The target is a DUF721 domain-containing protein from Bacteria candidate phyla.

Target sequence: MDSIKDLLLAKNLDEPTEIAALKSFCLDKYKFEAKIKITNDSITLFVPSGILATELRMQQKTITSRCQLTKKLHVRIG

Starting minibinder sequence: SSEEEEALRLSDDEVMAMFDELKPNIVADVKKIMKEKGLSIKEAFAENFKKMKAHAKKTGNMKMLRMASDKFKDKTYKKVKAAIEADS

All structures here are computer models, and all effects on binding are predicted from them rather than measured.

The first trial makes the substitution Leu22Asn in helix 2 of the binder, and predicted binding is greatly improved. The starting design cannot be placed reliably on the target, whereas the variant takes up a defined position with Asn22 against target Thr54. A small polar amide may suit the threonine and its surroundings better than leucine does, although this contact alone hardly explains so large an effect. Asn22 is carried forward.

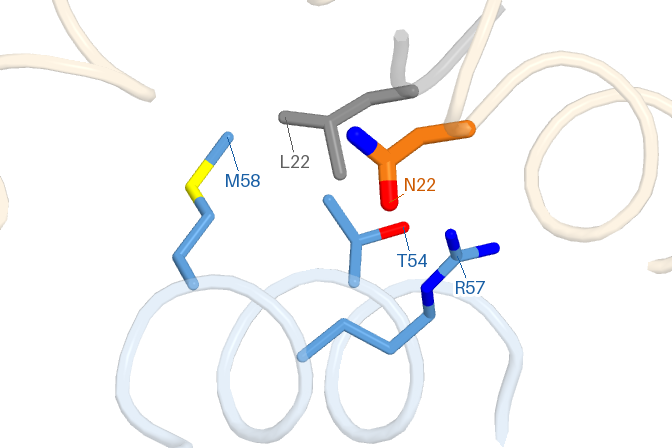
Leu22Asn is shown near target Thr54, Arg57 and Met58, with the old side chain in gray, the new one in orange and the target residues in blue. In every panel, a dashed line is a polar contact in that particular model; only those that persist from model to model count as bonds in the text.

Trial 2 combines Glu3Gly in helix 1 with His55Tyr in helix 3, and underperforms the best design so far in silico. Binder Tyr55 lies against target Ile51 and Glu55 as the histidine did, but lacks its hydrogen bond to Glu55, and binder Asn61 stops packing against that glutamate. Gly3 gives up marginal contact with target Gln59 and Thr62. Either a looser hold on the glutamate or glycine's tendency to weaken helices could be responsible, and neither substitution is kept.

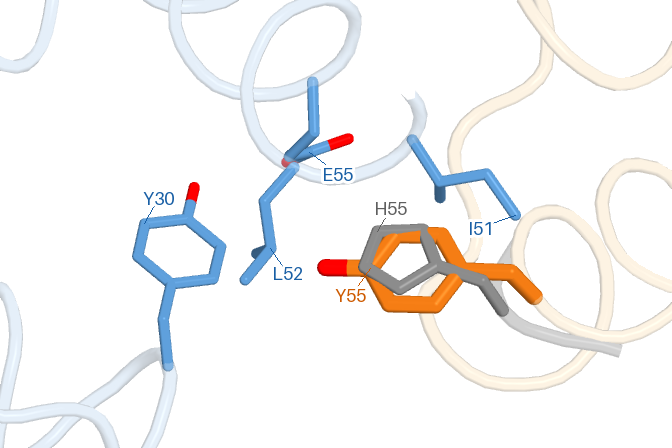
His55Tyr is shown with target Tyr30, Ile51, Leu52 and Glu55.

With Glu3Asp, Met18Phe, Asp29Glu and Asn61Arg in trial 3, predicted binding is sharply reduced. The variant has no dependable placement, so only the old contacts offer clues. Binder Asp29, in helix 2, hydrogen-bonds to the backbone of target Gly50 and Ile51 at the start of a helix, where exposed NH groups typically welcome a carboxylate. Glutamate keeps the charge but may overreach. The set also alters Met18, which rests on target Met58, and the loop residue Asn61, which hydrogen-bonds to target Glu55, so the cause is not isolated.

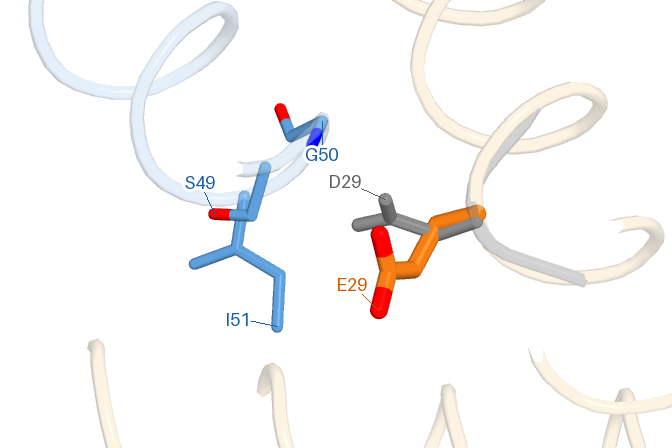
Asp29Glu is overlaid on the earlier design's pose beside target Ser49, Gly50 and Ile51.

In trial 4, Asp29Thr and Lys63Ile together are expected to hurt binding severely. Again no clear binding mode emerges. Threonine is neutral and branched, and probably a poor replacement for the aspartate facing the target backbone. Isoleucine in helix 4 may also fail to reproduce the way the long, flexible Lys63 lies against target Met58.

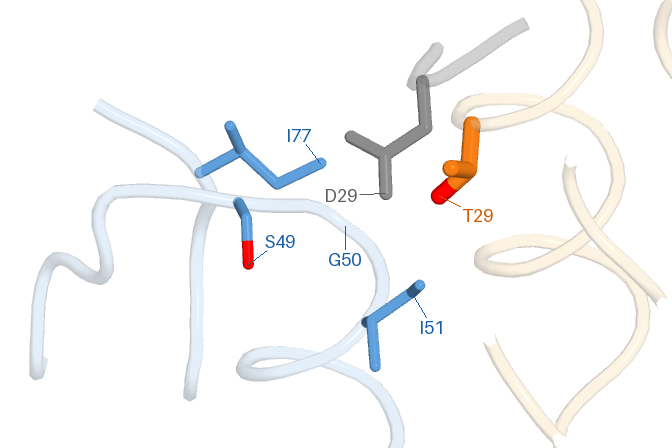
Asp29Thr is shown with target Ser49, Gly50, Ile51 and Ile77.

Trial 5 introduces Asn22Asp, Asn25Gln, Asn61Leu and Met64Leu, and underperforms by a wide margin in silico. All of the replaced residues touch the target: Asn22 at Thr54, Asn25 at Gly50, Ala53 and Ile77, Asn61 at Glu55, and Met64 across Thr54, Glu55 and Met58. The variant's position is too uncertain to show new contacts. Added charge at binder position 22 and the loss of a hydrogen-bonding side chain at 61 are both plausible costs.

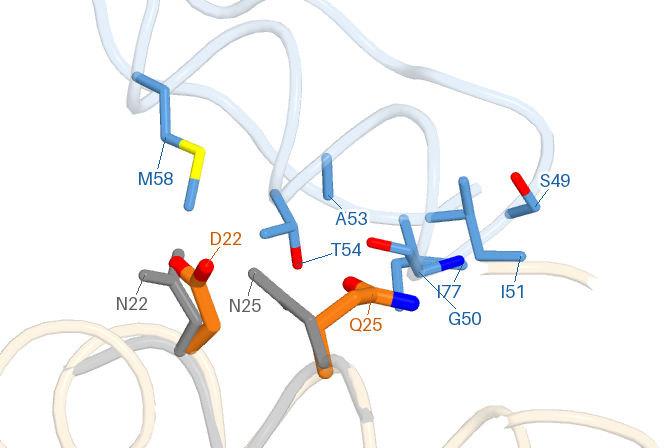
Asn25Gln and Asn22Asp are overlaid on the earlier design's pose with target Ser49, Gly50, Ile51, Ala53, Thr54, Met58 and Ile77.

Asn25Leu, Asp29Leu, Lys51Glu and His55Gly make up trial 6, in which predicted binding is greatly reduced. The model does not settle on a complex. Leucine's side chain cannot make the hydrogen bonds from binder Asp29 to the target backbone, and glycine offers nothing in place of the His55 ring against target Ile51 and Glu55. The binder probably loses support on helices 2 and 3 at once.

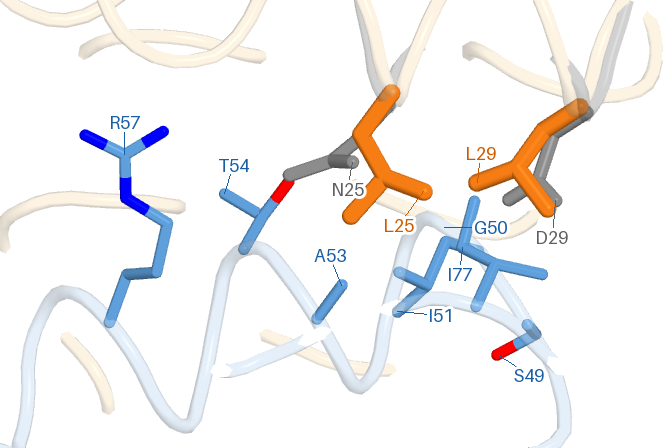
Asn25Leu and Asp29Leu are overlaid on the earlier design's pose with target Ser49, Gly50, Ile51, Ala53, Thr54, Arg57 and Ile77.

Trial 7 pairs Glu21Met with Asn25Pro, both in helix 2, and is expected to hurt binding. Met21 hydrogen-bonds through its backbone to target Arg57, which the glutamate only grazed. Pro25 stays against target Gly50 and Ala53 but exchanges Ile77 for Arg57. Since proline lacks a backbone NH, strain in the helix may outweigh the new contacts.

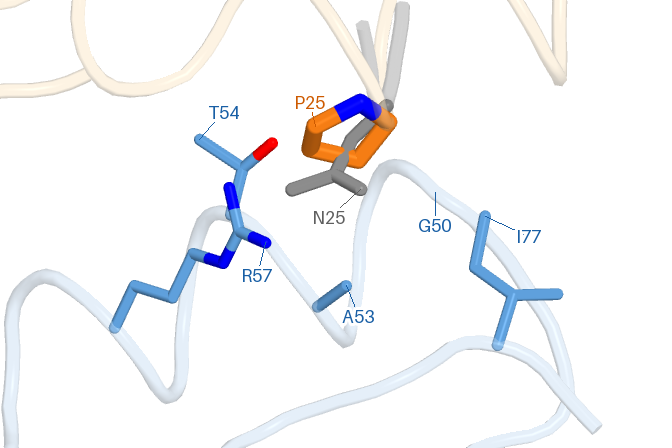
Asn25Pro is shown with target Gly50, Ala53, Thr54, Arg57 and Ile77.

The single substitution Met67Gln, in helix 4, reduces predicted binding in trial 8. Binder Met67 sits against target Met58, while glutamine scarcely reaches it. The side chains are similar in length, which suggests that this patch prefers a nonpolar thioether to a polar amide.

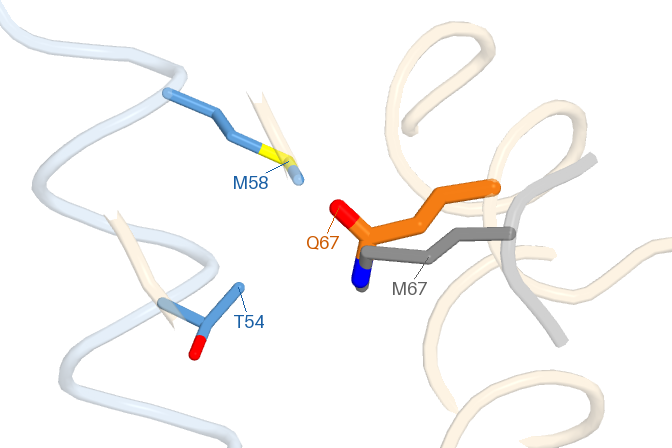
Met67Gln is shown with target Thr54 and Met58.

Trial 9 carries Glu3Ala, Lys32Arg, Lys51Glu and Asn61Gln, and strongly underperforms in silico. Binder positions 3 and 32 lose only faint contacts, with target Gln59 and Thr62 and with target Pro48 respectively, and position 51 still brushes target Ile51. Gln61 retains the hydrogen bond to target Glu55 and adds contact with target Met58. These modest changes do not explain the size of the drop.

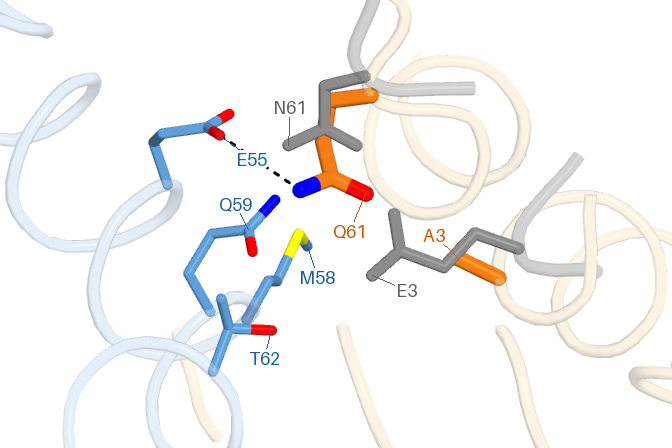
Asn61Gln and Glu3Ala are shown with target Glu55, Met58, Gln59 and Thr62.

When Lys51Phe and Asn61Leu are combined in trial 10, predicted binding is much reduced. The variant cannot be positioned with any certainty. Binder Lys51 only skims target Ile51, so replacing the Asn61 amide with a hydrocarbon beside the charged target Glu55 is the more obvious suspect, though the two effects are not separated.

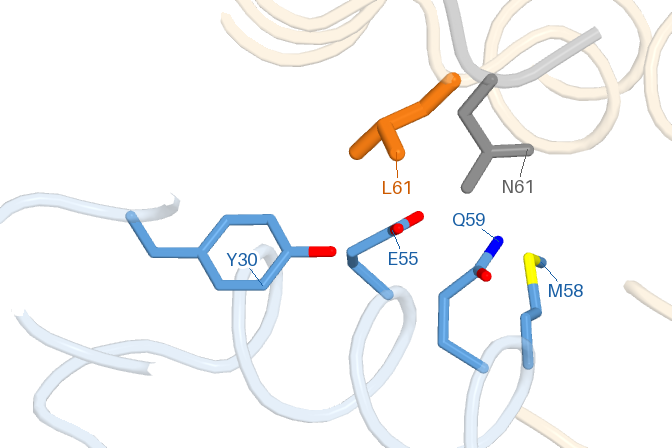
Asn61Leu is shown with target Tyr30, Glu55, Met58 and Gln59.

Trial 11, Asp29Gln with Lys51Ser, is expected to hurt binding greatly. Gln29 keeps the hydrogen bond to the backbone of target Ile51 but trades the one to Gly50 for one to Thr54, while binder Ser51 remains peripheral. Binder Asn25 leaves target Gly50, Ala53 and Ile77 for Arg57, and binder Thr59 meets target Tyr30. The longer, neutral glutamine may cap the target helix less well and displace its own neighbors.

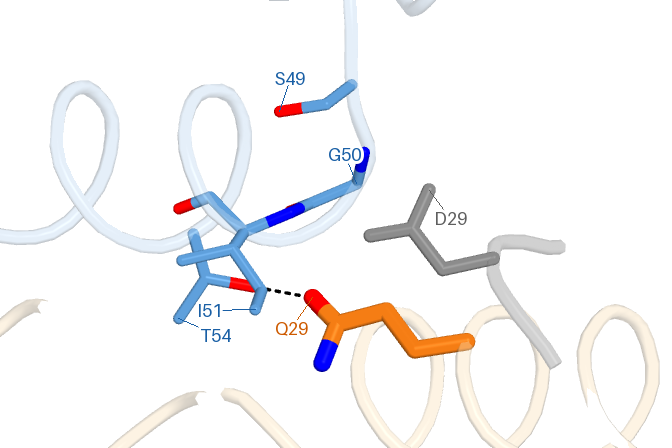
Asp29Gln is shown with target Ser49, Gly50, Ile51 and Thr54.

In trial 12, the variant with Ala28Met, Asp29Ser, Lys32Phe and Lys51Gly underperforms in silico. Ser29 touches target Gly50 without the aspartate's hydrogen bonds, Phe32 gains packing against target Ile77, and Met28 and Gly51 stay at the margin. Binder Met18 and Asn22 separate from target Met58 and Thr54, and binder Asn25 shifts from target Gly50 toward Arg57. The new aromatic contact apparently cannot cover these losses. The best design so far still carries only Leu22Asn.

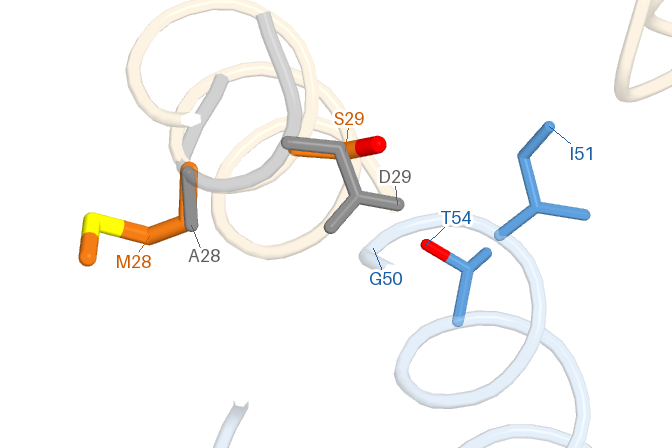
Asp29Ser and Ala28Met are shown with target Gly50, Ile51 and Thr54, with the old binder overlaid on the new pose.

Trial 13 introduces Asn25Tyr and His55Phe, and outperforms the best design so far in silico. Tyr25 keeps the asparagine's contacts with target Gly50, Ala53 and Ile77, extends to Thr54 and Arg57, and hydrogen-bonds to the backbone of Val75, thereby spanning a target helix and strand. Phe55 gives up the hydrogen bond to target Glu55 but covers target Tyr30 and Leu52 as well as Ile51 and Glu55. Binder Asn61 loses its packing against the glutamate.

Broader aromatic packing is a likely reason for the gain, although neither substitution can be credited alone. Tyrosine at binder position 55 did not make these extra contacts in trial 2, so the absence of a hydroxyl or the accompanying substitution may matter. Both Tyr25 and Phe55 are carried forward.

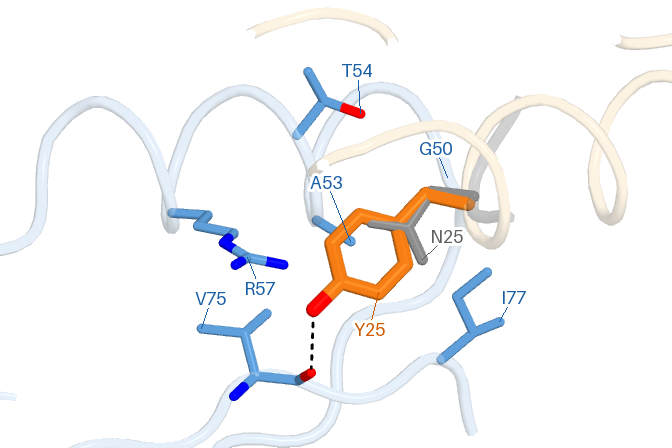
Asn25Tyr is shown with target Gly50, Ala53, Thr54, Arg57, Val75 and Ile77.

With Pro24Glu, Phe49Asn, Lys51Leu and Thr59Val in trial 14, predicted binding is improved. Glu24 forms a salt bridge with target Arg57 where proline had no lasting contact, and Val59 rests against target Tyr30 where threonine only grazed target Glu55. Binder position 49 remains off the interface and position 51 at its edge. Binder Tyr25 gains a hydrogen bond to target Arg57 but leaves Thr54, and binder Lys63 leaves target Met58. Charge pairing, added nonpolar contact and removal of a proline from helix 2 could each contribute. All four substitutions are kept.

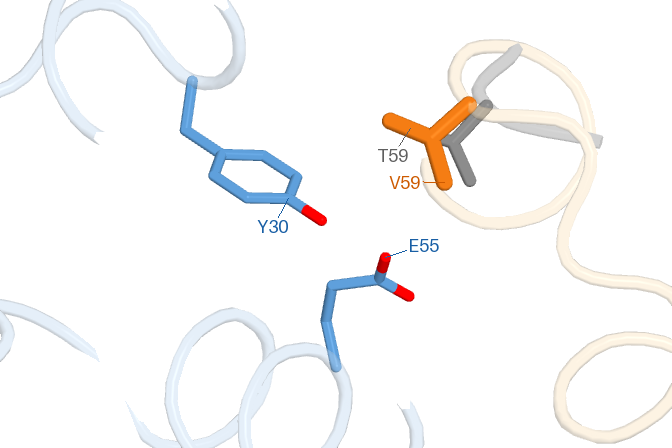
Thr59Val is shown with target Tyr30 and Glu55.

Trial 15 alters helix 2 with Met18Tyr, Glu21Gln, Asn22Thr and Tyr25Gln, a set expected to hurt binding severely. No trustworthy arrangement of the complex is found. Glutamine probably cannot match the flat surface of Tyr25 or its hydrogen bonds to target Arg57 and the Val75 backbone. The other replaced residues contact target Met58, Arg57 and Thr54, so the cost may be shared.

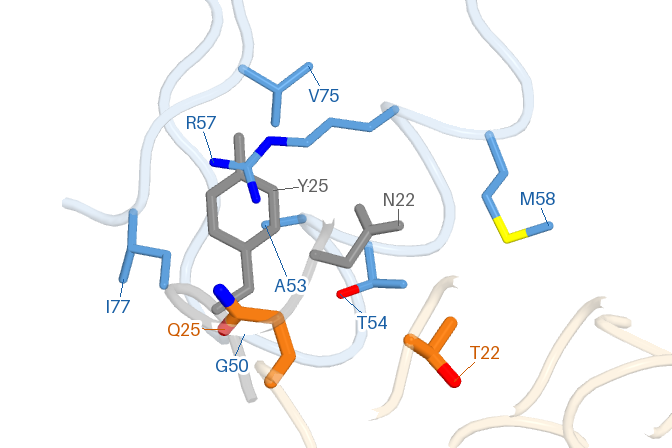
Tyr25Gln and Asn22Thr are shown with target Gly50, Ala53, Thr54, Arg57, Met58, Val75 and Ile77.

Met18His, Glu21Leu, Ile26Val and Phe55Leu together underperform in silico in trial 16. Leu55 retains target Ile51 and Glu55 but no longer reaches Tyr30 or Leu52, suggesting that nonpolar character alone does not replace the ring. His18 makes only faint contact with target Met58, and Val26 loses a slight contact with target Thr54. Leu21 preserves the hydrogen bond from its backbone to target Arg57. Binder Tyr25 and Lys63 regain target Thr54 and Met58 respectively, evidently without making up the difference.

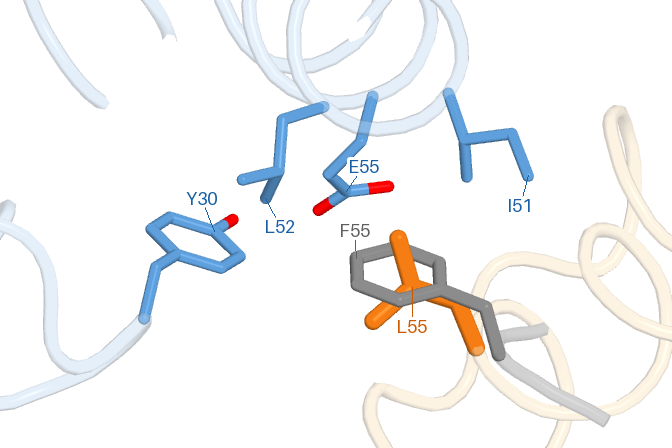
Phe55Leu is shown with target Tyr30, Ile51, Leu52 and Glu55.

Trial 17 makes the single substitution Met52Leu in helix 3, and predicted binding is reduced. Both side chains lie against target Ile51, and the differences appear elsewhere. Binder Met18 and Asn22 lose target Met58 and Thr54, which binder Lys63 and Met67 pick up, and the salt bridge from Glu24 to target Arg57 disappears. The branched leucine may tilt the binder toward helix 4 at the expense of helix 2. Met52 is retained.

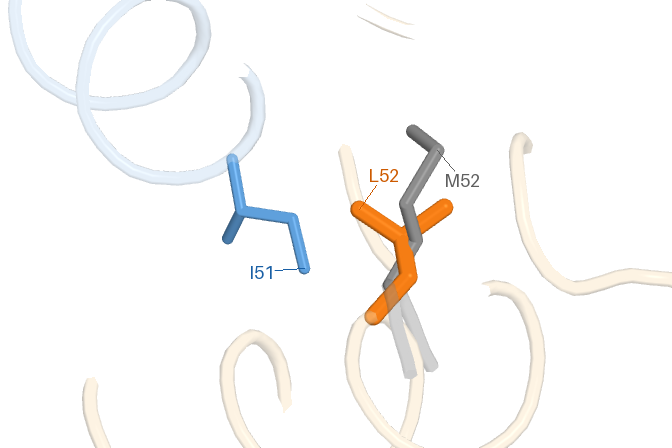
Met52Leu is shown with target Ile51.

The best design overall is that of trial 14, which carries Leu22Asn, Pro24Glu, Asn25Tyr, Phe49Asn, Lys51Leu, His55Phe and Thr59Val. It far outperforms the starting design in silico, and its interface is modelled with confidence.

Final sequence: SSEEEEALRLSDDEVMAMFDENKEYIVADVKKIMKEKGLSIKEAFAENNKLMKAFAKKVGNMKMLRMASDKFKDKTYKKVKAAIEADS

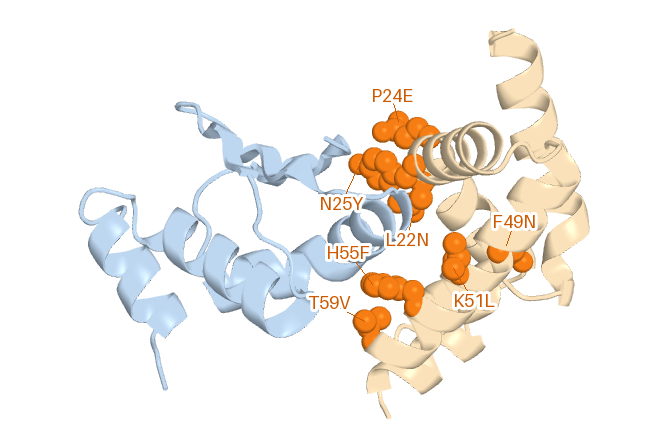
The whole final complex is shown with the target in pale blue, the binder in pale orange and the side chains that differ from the start as orange spheres.

The predictions favor a binder that surrounds the target helix from Gly50 to Met58. On binder helix 2, they favor asparagine over leucine at position 22 against target Thr54, the only gain traced to a single substitution. They also favor Asp29 capping the target backbone at Gly50 and Ile51, Tyr25 reaching across to target Val75 and Ile77, and an acidic Glu24 opposite target Arg57. On helix 3, the preference is for nonpolar side chains: flexible Met52 on target Ile51, aromatic Phe55 across target Tyr30, Ile51 and Leu52, and Val59 on target Tyr30. Binder Asn61 supplies a short amide for target Glu55, while binder Met18, Met64 and Met67 cluster around target Met58.

The predictions disfavor polar glutamine at binder position 67 and branched leucine at 52, each tested alone. With less certainty, because the substitutions come in groups, they also argue against replacing Asp29 or Asn61 even with close relatives, putting proline, leucine or glutamine at position 25, and removing the ring at position 55.